# Shaping a minibinder against a thioredoxin domain

A tryptophan in a surface loop is the landmark of this site on a thioredoxin domain-containing protein from Streptomycetaceae. Around it lie valine, isoleucine and leucine side chains, along with several charged residues.

Target sequence: MAAVGVHHPKEDAEFDFVLAHVGGPVLAYFWGVWAAACKDLEPVVKDVAREYAGRVAVVRTDIVRCPAATKRYEVLGAPTFVLIRDGEAVATTTEATDGAGVRAFLDAHL

Starting binder, 93 residues: QIKNDLIRRLLEKAKKLRDKLKEKLRRARRDSDDDDDDDIFTLRLYLSMAYQMIEQLNQFTEDGDDDDDDDDDDDWLEEMIETLRTIAKYVDD

Folding the sequences together gives this model.
């Protein structure tokens, strides 16, 4: 069954599975409960996933539960957005803390 | 009242973990020439998380009973507890 909207891998193996099977660029949204800005981003990320459906797959990645993904993409805090193509980070931002920021990041790098 | 006691206990735990992480990071940097070491990366990340968790827990108690929805607070606290457990497991092993 194809996932619609935001992918929520529960751990590194599921993160790897999603990256291998979505067949296009991935916006990895690295989040954590300790980061106040992530509360405001939850509805934003859902809207972005719908708005950019077919152009990018959004993967909401828990920094704590996905430590290998966090290390692989050199994430040192939350929120961090990484645009991934073919398993490689094409662009990264820690400055996208609202919807305008996330959309600008995607529009600049897609 | 019970939530305030839990928040205080979590704050004490977070501060203890912060201090352990600082000492472990200091030792790891003394023993390694390479800041790209996997242990140093994780210690830096977890230390940053601990500082931010302390800040969020302090704000929660400082704001007092703002009458926010209890279900949202309970979910937040459960995630905070689980995050602290994960850091503690890493630090203690």
């Amino acid at each position: 069954m194809a996932a619609v909207g935001v992918h929520h891998p529960k751990e590194d193996a599921e993160f790897d599975f999603v990256l291998a099977h979505v067949g296009g660029p991935v916006l990895a949204y690295f989040w954590g409960v300790w980061a106040a800005a992530c509360k405001d981003l939850e509805p934003v990320v859902k809207d972005v996933a719908r708005e950019y459906a077919g152009r990018v797959a959004v993967v909401r990645t828990d920094i704590v539960r996905c430590p290998a993904a966090t290390k692989r993409y050199e994430v040192l805090g939350a929120p961090t957005f990484v645009l991934i193509r073919d398993g490689e980070a094409v662009a990264t931002t820690t400055e996208a803390t609202d919807g305008a920021g996330v959309r600008a990041f995607l529009d600049a790098h897609l | 009242q019970i939530k305030n006691d839990l928040i205080r206990r979590l704050l004490e735990k977070a501060k203890k973990l912060r201090d352990k992480l600082k000492e472990k990071l200091r030792r790891a940097r003394r023993d390694s020439d390479d800041d790209d070491d996997d242990d140093i990366f994780t210690l830096r990340l977890y230390l940053s998380m601990a500082y931010q968790m302390i800040e969020q827990l302090n704000q929660f108690t400082e704001d007092g009973d703002d009458d926010d929805d209890d279900d949202d607070d309970d979910d937040w606290l459960e995630e905070m507890i689980e995050t602290l457990r994960t850091i503690a497991k890493y630090v203690d092993d």

Every structure and binding outcome here comes from prediction, and none has been measured. The starting binder meets the target with its second and third helices. Each candidate makes one replacement in the running best, initially the starting binder, and is compared with it.

## Candidate 1: tryptophan 76 to proline

Q: What happens when tryptophan 76, in binder helix 3, becomes proline?

A: Predicted binding is reduced. Trp76 rests against the target's Val33, whereas the proline variant cannot be placed reliably. Proline removes the large ring and lacks the backbone NH used in helical hydrogen bonds, so either packing or helix shape may suffer. Trp76 stays.

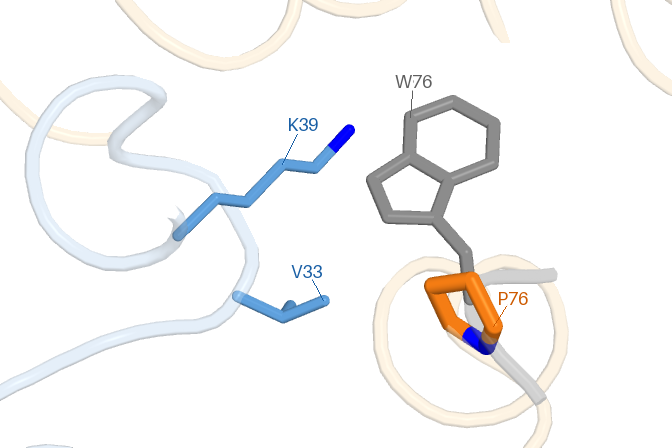
Tryptophan 76 to proline near target Val33 and Lys39, with the old side chain gray, the new one orange and target residues blue. Each close-up shows one of several predicted models, with close polar atoms joined by dashes; some don't hold up in repeat predictions, and the text doesn't count them.

## Candidate 2: lysine 89 to alanine

Q: Does trimming lysine 89 to alanine in helix 3 matter?

A: Predicted binding is essentially unchanged. Neither residue makes lasting contact with the target, which probably makes the long, charged side chain dispensable. The replacement is not kept.

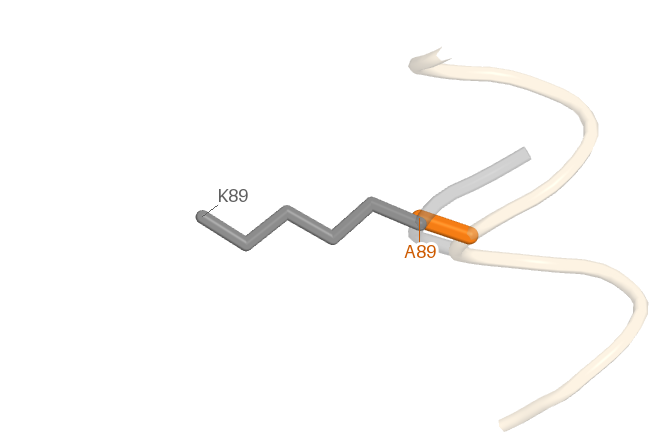
Lysine 89 to alanine, with no target residue near enough to draw.

## Candidate 3: glutamate 82 to serine

Q: How does changing glutamate 82 to serine, also in helix 3, fare?

A: The predicted effect is neutral. Glu82 only grazes the target's Arg65, and the short, uncharged serine has no consistent partner, so there seems to be little to lose. Glu82 remains.

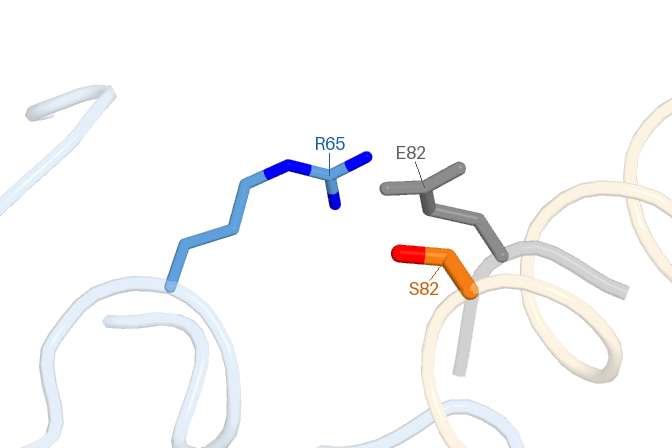
Glutamate 82 to serine beside target Arg65.

## Candidate 4: glutamate 82 to aspartate

Q: What about glutamate 82 to aspartate, which is shorter but equally charged?

A: Predicted binding holds about level. The glancing contact with the target's Arg65 becomes a salt bridge, a pairing of opposite charges. Such pairs compete with water, which may explain the lack of benefit. The starting binder is still the running best.

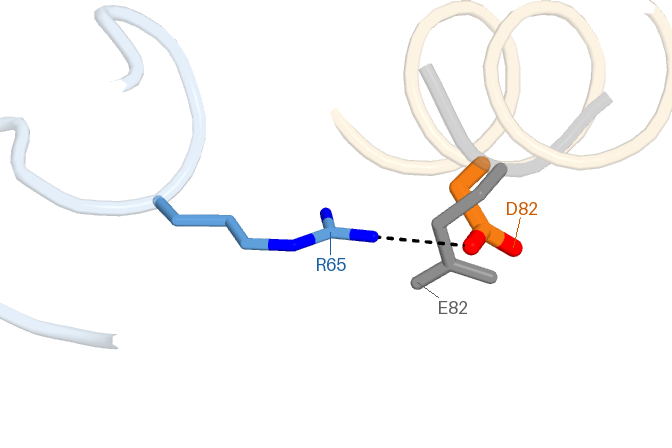
Glutamate 82 to aspartate beside target Arg65.

## Candidate 5: methionine 49 to glycine

Q: What follows from changing methionine 49 to glycine in helix 2?

A: This is predicted to boost binding. Met49 lies against the target's Trp34, which glycine hardly reaches. Elsewhere, binder Tyr46 gains packing against target Val64 and a hydrogen bond to its backbone, and binder Leu45 reaches target Thr70, while binder Thr83 loses contact with Trp34. Removing the bulky side chain may let helix 2 settle more favorably. Gly49 enters the running best.

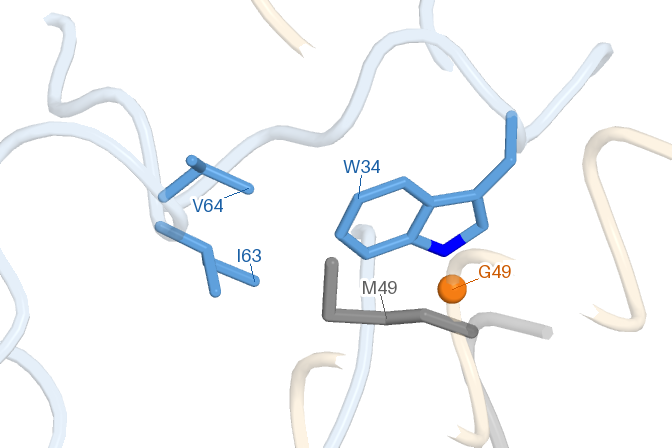
Methionine 49 to glycine with target Trp34, Ile63 and Val64.

## Candidate 6: isoleucine 81 to aspartate

Q: How does the design respond to changing isoleucine 81 to aspartate in helix 3?

A: Predicted binding is improved. Neither the hydrophobic residue nor its acidic successor steadily touches the target. Binder Ile87 gains contact with target Val64, but the new Leu45 contact and Tyr46 hydrogen bond disappear, as does packing between binder Gln56 and target Trp34. These contacts do not explain the gain, which may be indirect. Asp81 is carried forward with Gly49.

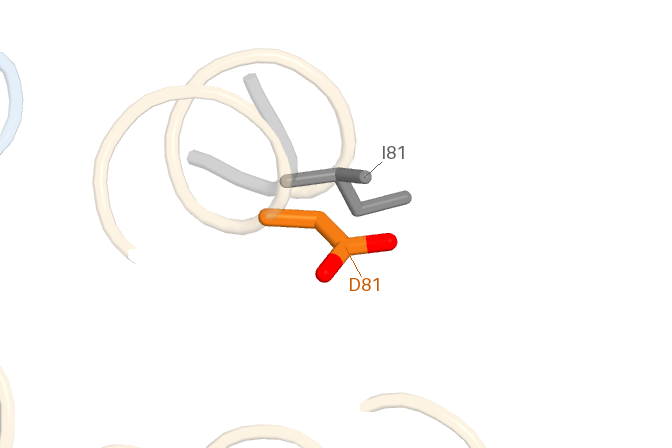
Isoleucine 81 to aspartate, with no target residue close enough to show.

## Candidate 7: isoleucine 87 to valine

Q: What does shortening isoleucine 87 to valine do in helix 3?

A: It makes little predicted difference. Ile87 touches target Val64, and valine touches both Val64 and Trp34. Binder Tyr46 and Gln56 gain packing with target Trp34 and Ala36 respectively, while binder Asp38 loses its salt bridge to target Lys71. Either branched hydrophobic residue seems adequate, and Ile87 is retained.

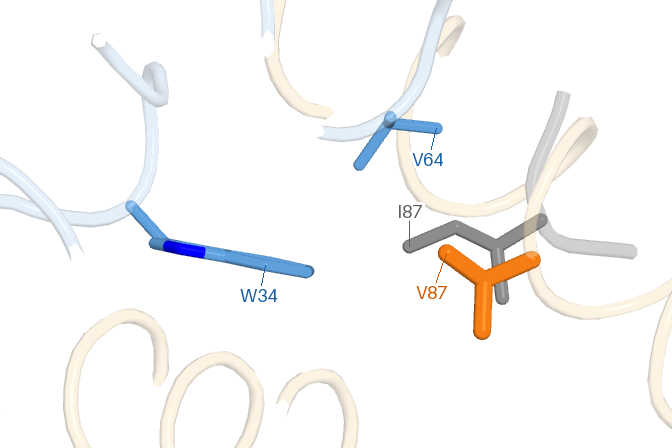
Isoleucine 87 to valine with target Trp34 and Val64.

## Candidate 8: glutamate 79 to glycine

Q: What is the effect of changing glutamate 79 to glycine in helix 3?

A: The predicted effect is negative. Glu79 lies against the target's Trp31 and Val33 and pairs with its Arg65, though close to its similarly charged Asp62. Glycine merely brushes Val33. Binder Trp76 also loses target Trp31 and Glu42, although binder Tyr46 regains its hydrogen bond. Lost packing and a more flexible helix are plausible causes. Glu79 stays.

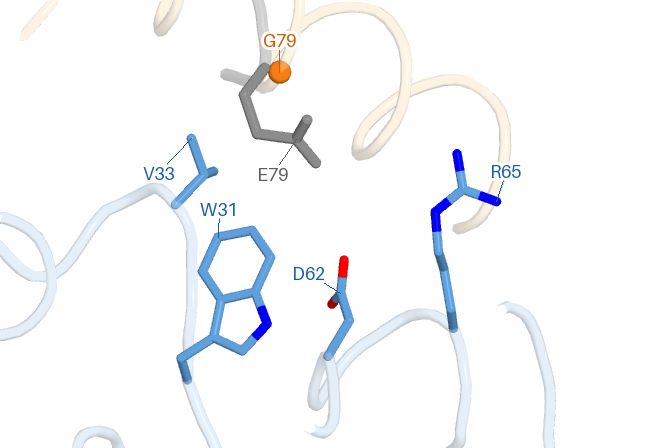
Glutamate 79 to glycine among target Trp31, Val33, Asp62 and Arg65.

## Candidate 9: glutamine 56 to glycine

Q: Does changing glutamine 56 to glycine in helix 2 alter the prediction?

A: Predicted binding is about the same. Gln56 hydrogen bonds to the backbone of target Trp34, while glycine makes no stable contact. Binder Phe41 and Leu45 lose target Leu76, but binder Leu45, Tyr46 and Met53 gain contacts with target Thr70, Val64 and Val33 respectively. These shifts may cancel out. The replacement is set aside.

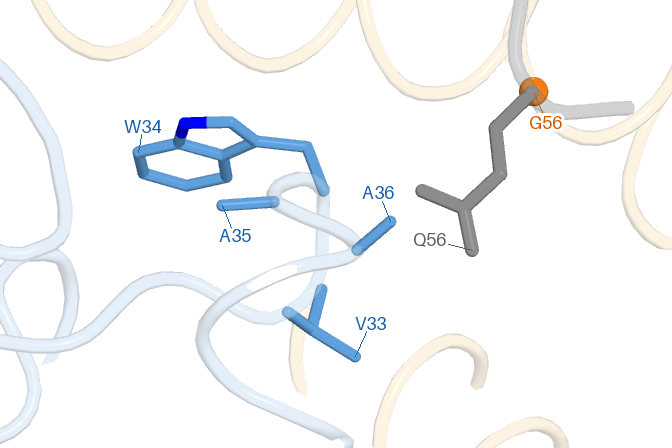
Glutamine 56 to glycine beside target Val33, Trp34, Ala35 and Ala36.

## Candidate 10: threonine 83 to valine

Q: What happens when threonine 83, in helix 3, becomes the similarly shaped valine?

A: The predicted loss is large. In the running best, Thr83 touches the target's Val33, Trp34 and Val64. Valine, with a methyl in place of the hydroxyl, loses Trp34, and binder Trp76 loses target Cys38 and Glu42. The hydroxyl may matter to the fit, although no hydrogen bond from it to the target is evident. Thr83 is kept.

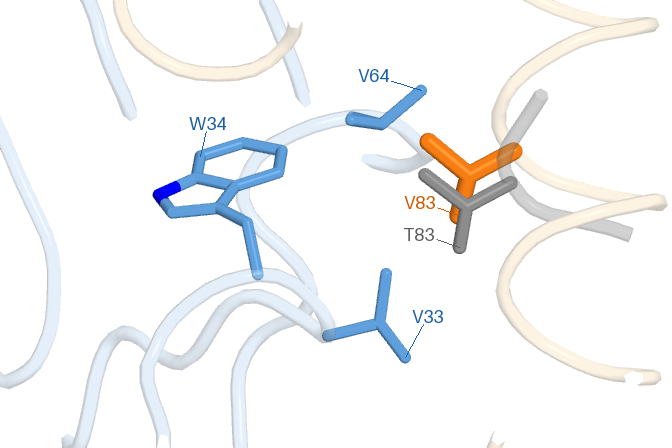
Threonine 83 to valine among target Val33, Trp34 and Val64.

## Candidate 11: glutamate 79 to asparagine

Q: How does glutamate 79 to asparagine, a shorter and neutral residue, compare?

A: It is predicted to diminish binding. Asparagine keeps target Trp31 and avoids the like charge of Asp62, but gives up Val33 and the Arg65 salt bridge. Binder Trp76 loses target Glu42 as well. A short polar side chain may cover this patch poorly, and Glu79 remains.

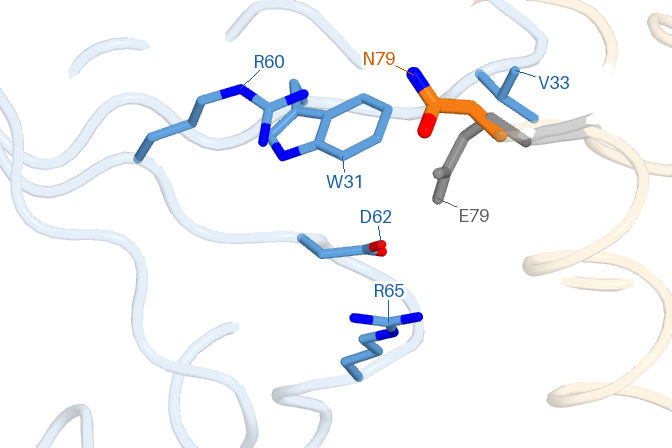
Glutamate 79 to asparagine with target Trp31, Val33, Arg60, Asp62 and Arg65.

## Candidate 12: threonine 83 to methionine

Q: What comes of changing threonine 83 to the longer, flexible methionine?

A: Predicted binding is sharply reduced. Methionine still touches the target's Val33, Trp34 and Val64, but binder Trp76 loses target Trp31 and Glu42, and binder Ile87 loses Val64. Like valine, methionine removes the hydroxyl and disturbs Trp76, suggesting that a small polar residue here helps seat helix 3. The running best stands.

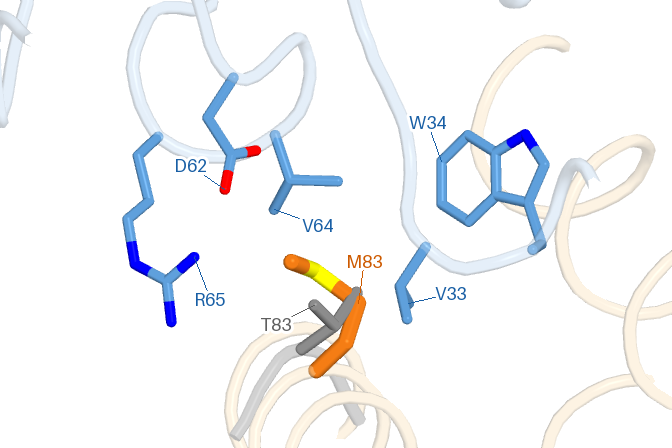
Threonine 83 to methionine with target Val33, Trp34, Asp62, Val64 and Arg65.

## Candidate 13: aspartate 73 to tyrosine

Q: What does changing aspartate 73 to tyrosine do in helix 3?

A: No clear gain or loss is predicted. Aspartate forms a salt bridge with the target's Lys39, while tyrosine leans against the same residue. Lysine offers both a charged tip and a hydrocarbon stem, so one interaction may substitute for the other. Asp73 stays.

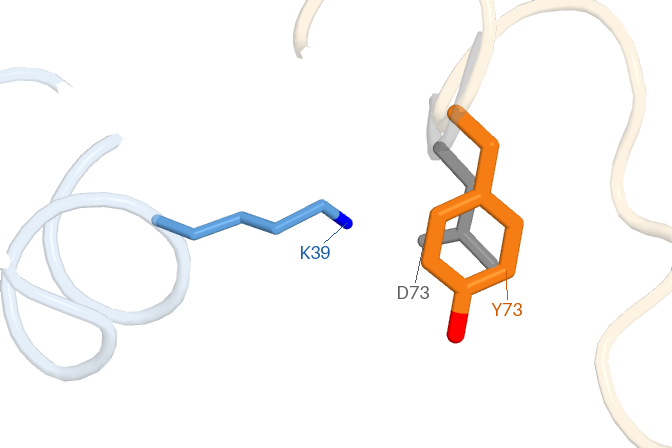
Aspartate 73 to tyrosine beside target Lys39.

## Candidate 14: methionine 80 to glutamine

Q: How does methionine 80 to glutamine, in helix 3, turn out?

A: The result is a predicted loss. Both residues touch target Val33, but a polar amide is probably a poorer partner for that hydrophobic side chain. Binder Phe41 and Leu45 also lose target Leu76, and binder Trp76 loses target Glu42. New contacts from binder Tyr46 and Met53 apparently do not compensate. Met80 is retained.

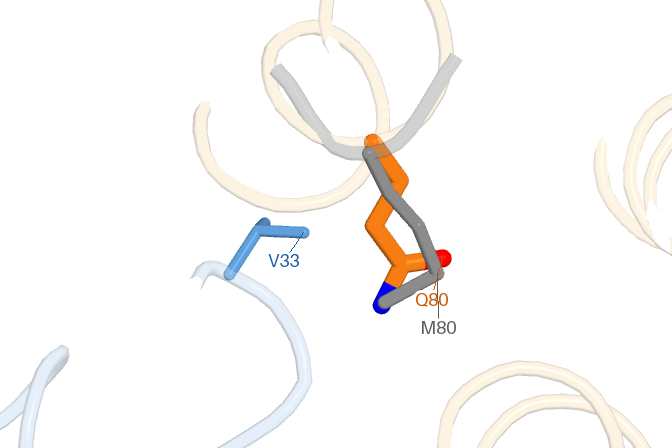
Methionine 80 to glutamine beside target Val33.

## Candidate 15: glutamate 79 to methionine

Q: What if glutamate 79 becomes methionine, which is long and uncharged?

A: Predicted binding is effectively unchanged. Of glutamate's target partners, methionine keeps only Trp31, and binder Trp76 loses target Glu42. Asparagine shows the same pattern yet fares worse, so contacts alone do not explain the difference. Taken with glycine, the results suggest that length or a preference for helices matters more than the salt bridge. Methionine is not adopted.

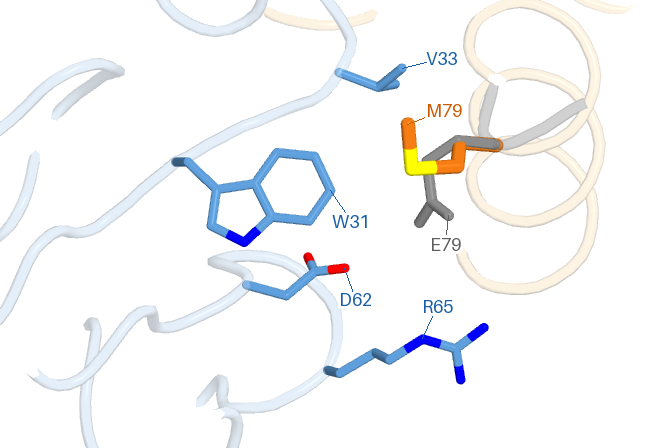
Glutamate 79 to methionine among target Trp31, Val33, Asp62 and Arg65.

## Candidate 16: aspartate 73 to tryptophan

Q: How does the design take a change from aspartate 73 to tryptophan?

A: The predicted effect is negligible. Like tyrosine, tryptophan trades the salt bridge with target Lys39 for packing against it. The position appears to accept an acid or an aromatic ring about equally, and Asp73 remains.

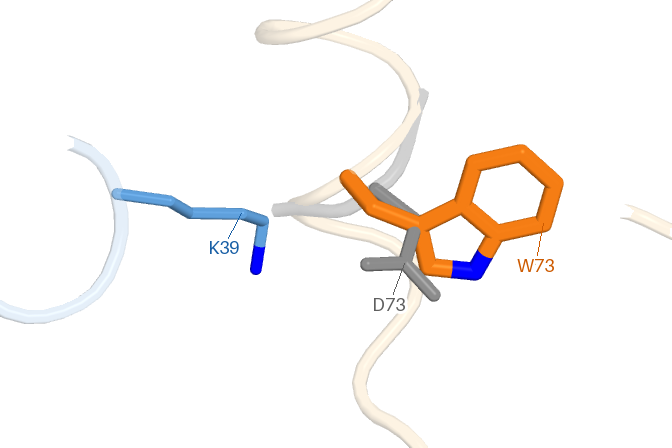
Aspartate 73 to tryptophan beside target Lys39.

## Candidate 17: phenylalanine 41 to tryptophan

Q: What results from enlarging phenylalanine 41 to tryptophan in helix 2?

A: Predicted binding is reduced. Phe41 touches the target's Thr70, Lys71, Glu74 and Leu76, while tryptophan keeps only the first two. Binder Leu45 loses Leu76 too. The larger ring may fit poorly and hold the helix away from that leucine. Phe41 stays.

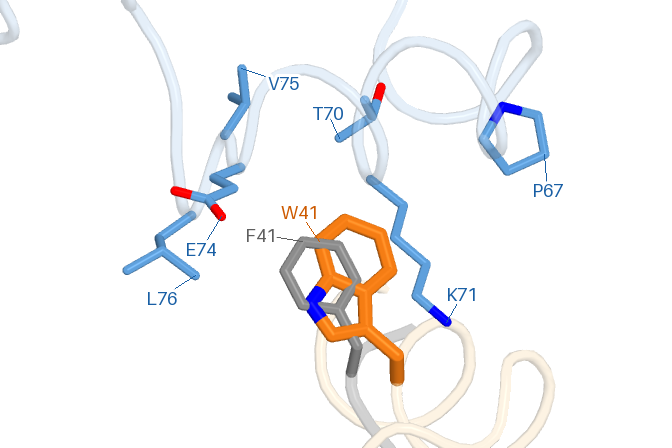
Phenylalanine 41 to tryptophan with target Pro67, Thr70, Lys71, Glu74, Val75 and Leu76.

## Candidate 18: threonine 86 to leucine

Q: What is the effect of changing threonine 86 to leucine in helix 3?

A: The predicted effect is positive. Threonine touches only target Val64, whereas leucine also reaches target Arg65. The longer hydrophobic side chain probably covers more of the valine and the arginine's hydrocarbon stem. Leu86 joins Gly49 and Asp81 in the running best.

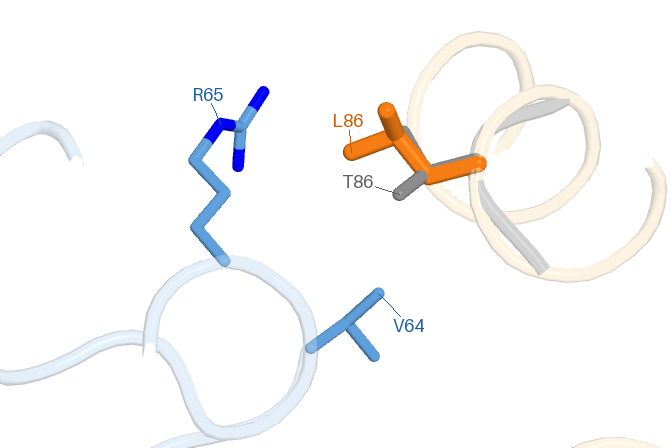
Threonine 86 to leucine with target Val64 and Arg65.

## Candidate 19: glutamate 82 to aspartate

Q: With binder Leu86 now one helical turn away, how does glutamate 82 to aspartate fare?

A: Predicted binding again stays about level. As in candidate 4, a faint contact with target Arg65 becomes a salt bridge, suggesting that this charge pair adds little in either setting. It is not carried forward.

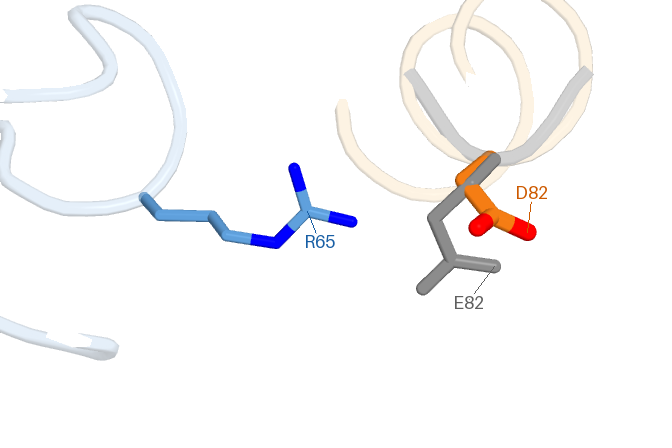
Glutamate 82 to aspartate next to target Arg65.

## What this target wants from a binder

The overall best is candidate 18, which combines methionine 49 to glycine, isoleucine 81 to aspartate and threonine 86 to leucine. Its predicted binding is greatly improved over the start, and its interface is modelled with confidence.

Final sequence: QIKNDLIRRLLEKAKKLRDKLKEKLRRARRDSDDDDDDDIFTLRLYLSGAYQMIEQLNQFTEDGDDDDDDDDDDDWLEEMDETLRLIAKYVDD

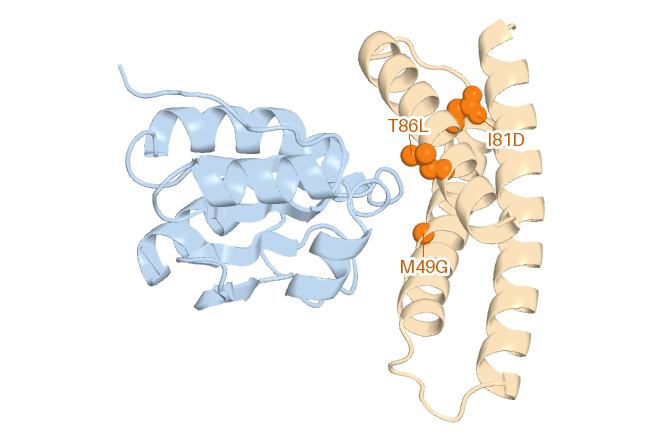
The final complex, with the target pale blue, the binder pale orange and side chains that differ from the start as orange spheres.

On binder helix 2, the predictions favor phenylalanine over tryptophan at 41, against target Lys71 and Leu76, and glycine over methionine at 49, near target Trp34. Binder Leu45 and Tyr46 cover target Ile63 and Val64, binder Gln52 and Met53 meet Trp34, and binder Asp38 pairs with Lys71, though no replacement tests these five.

On helix 3, they favor keeping Trp76, which spans target Trp31, Val33, Cys38, Lys39 and Glu42 and hydrogen bonds to the Val33 backbone. They also prefer a long side chain at 79, hydrophobic methionine at 80, threonine at 83 against target Val33 and Trp34, and leucine at 86 over target Val64 and Arg65. Aspartate is favored at 81 without steady target contact, while binder positions 56, 73, 82, 87 and 89 tolerate the replacements tried.

The predictions give little reward for an extra salt bridge from position 82. They argue against proline at 76, glycine or asparagine at 79, glutamine at 80 and, most strongly, valine or methionine in place of the binder's Thr83.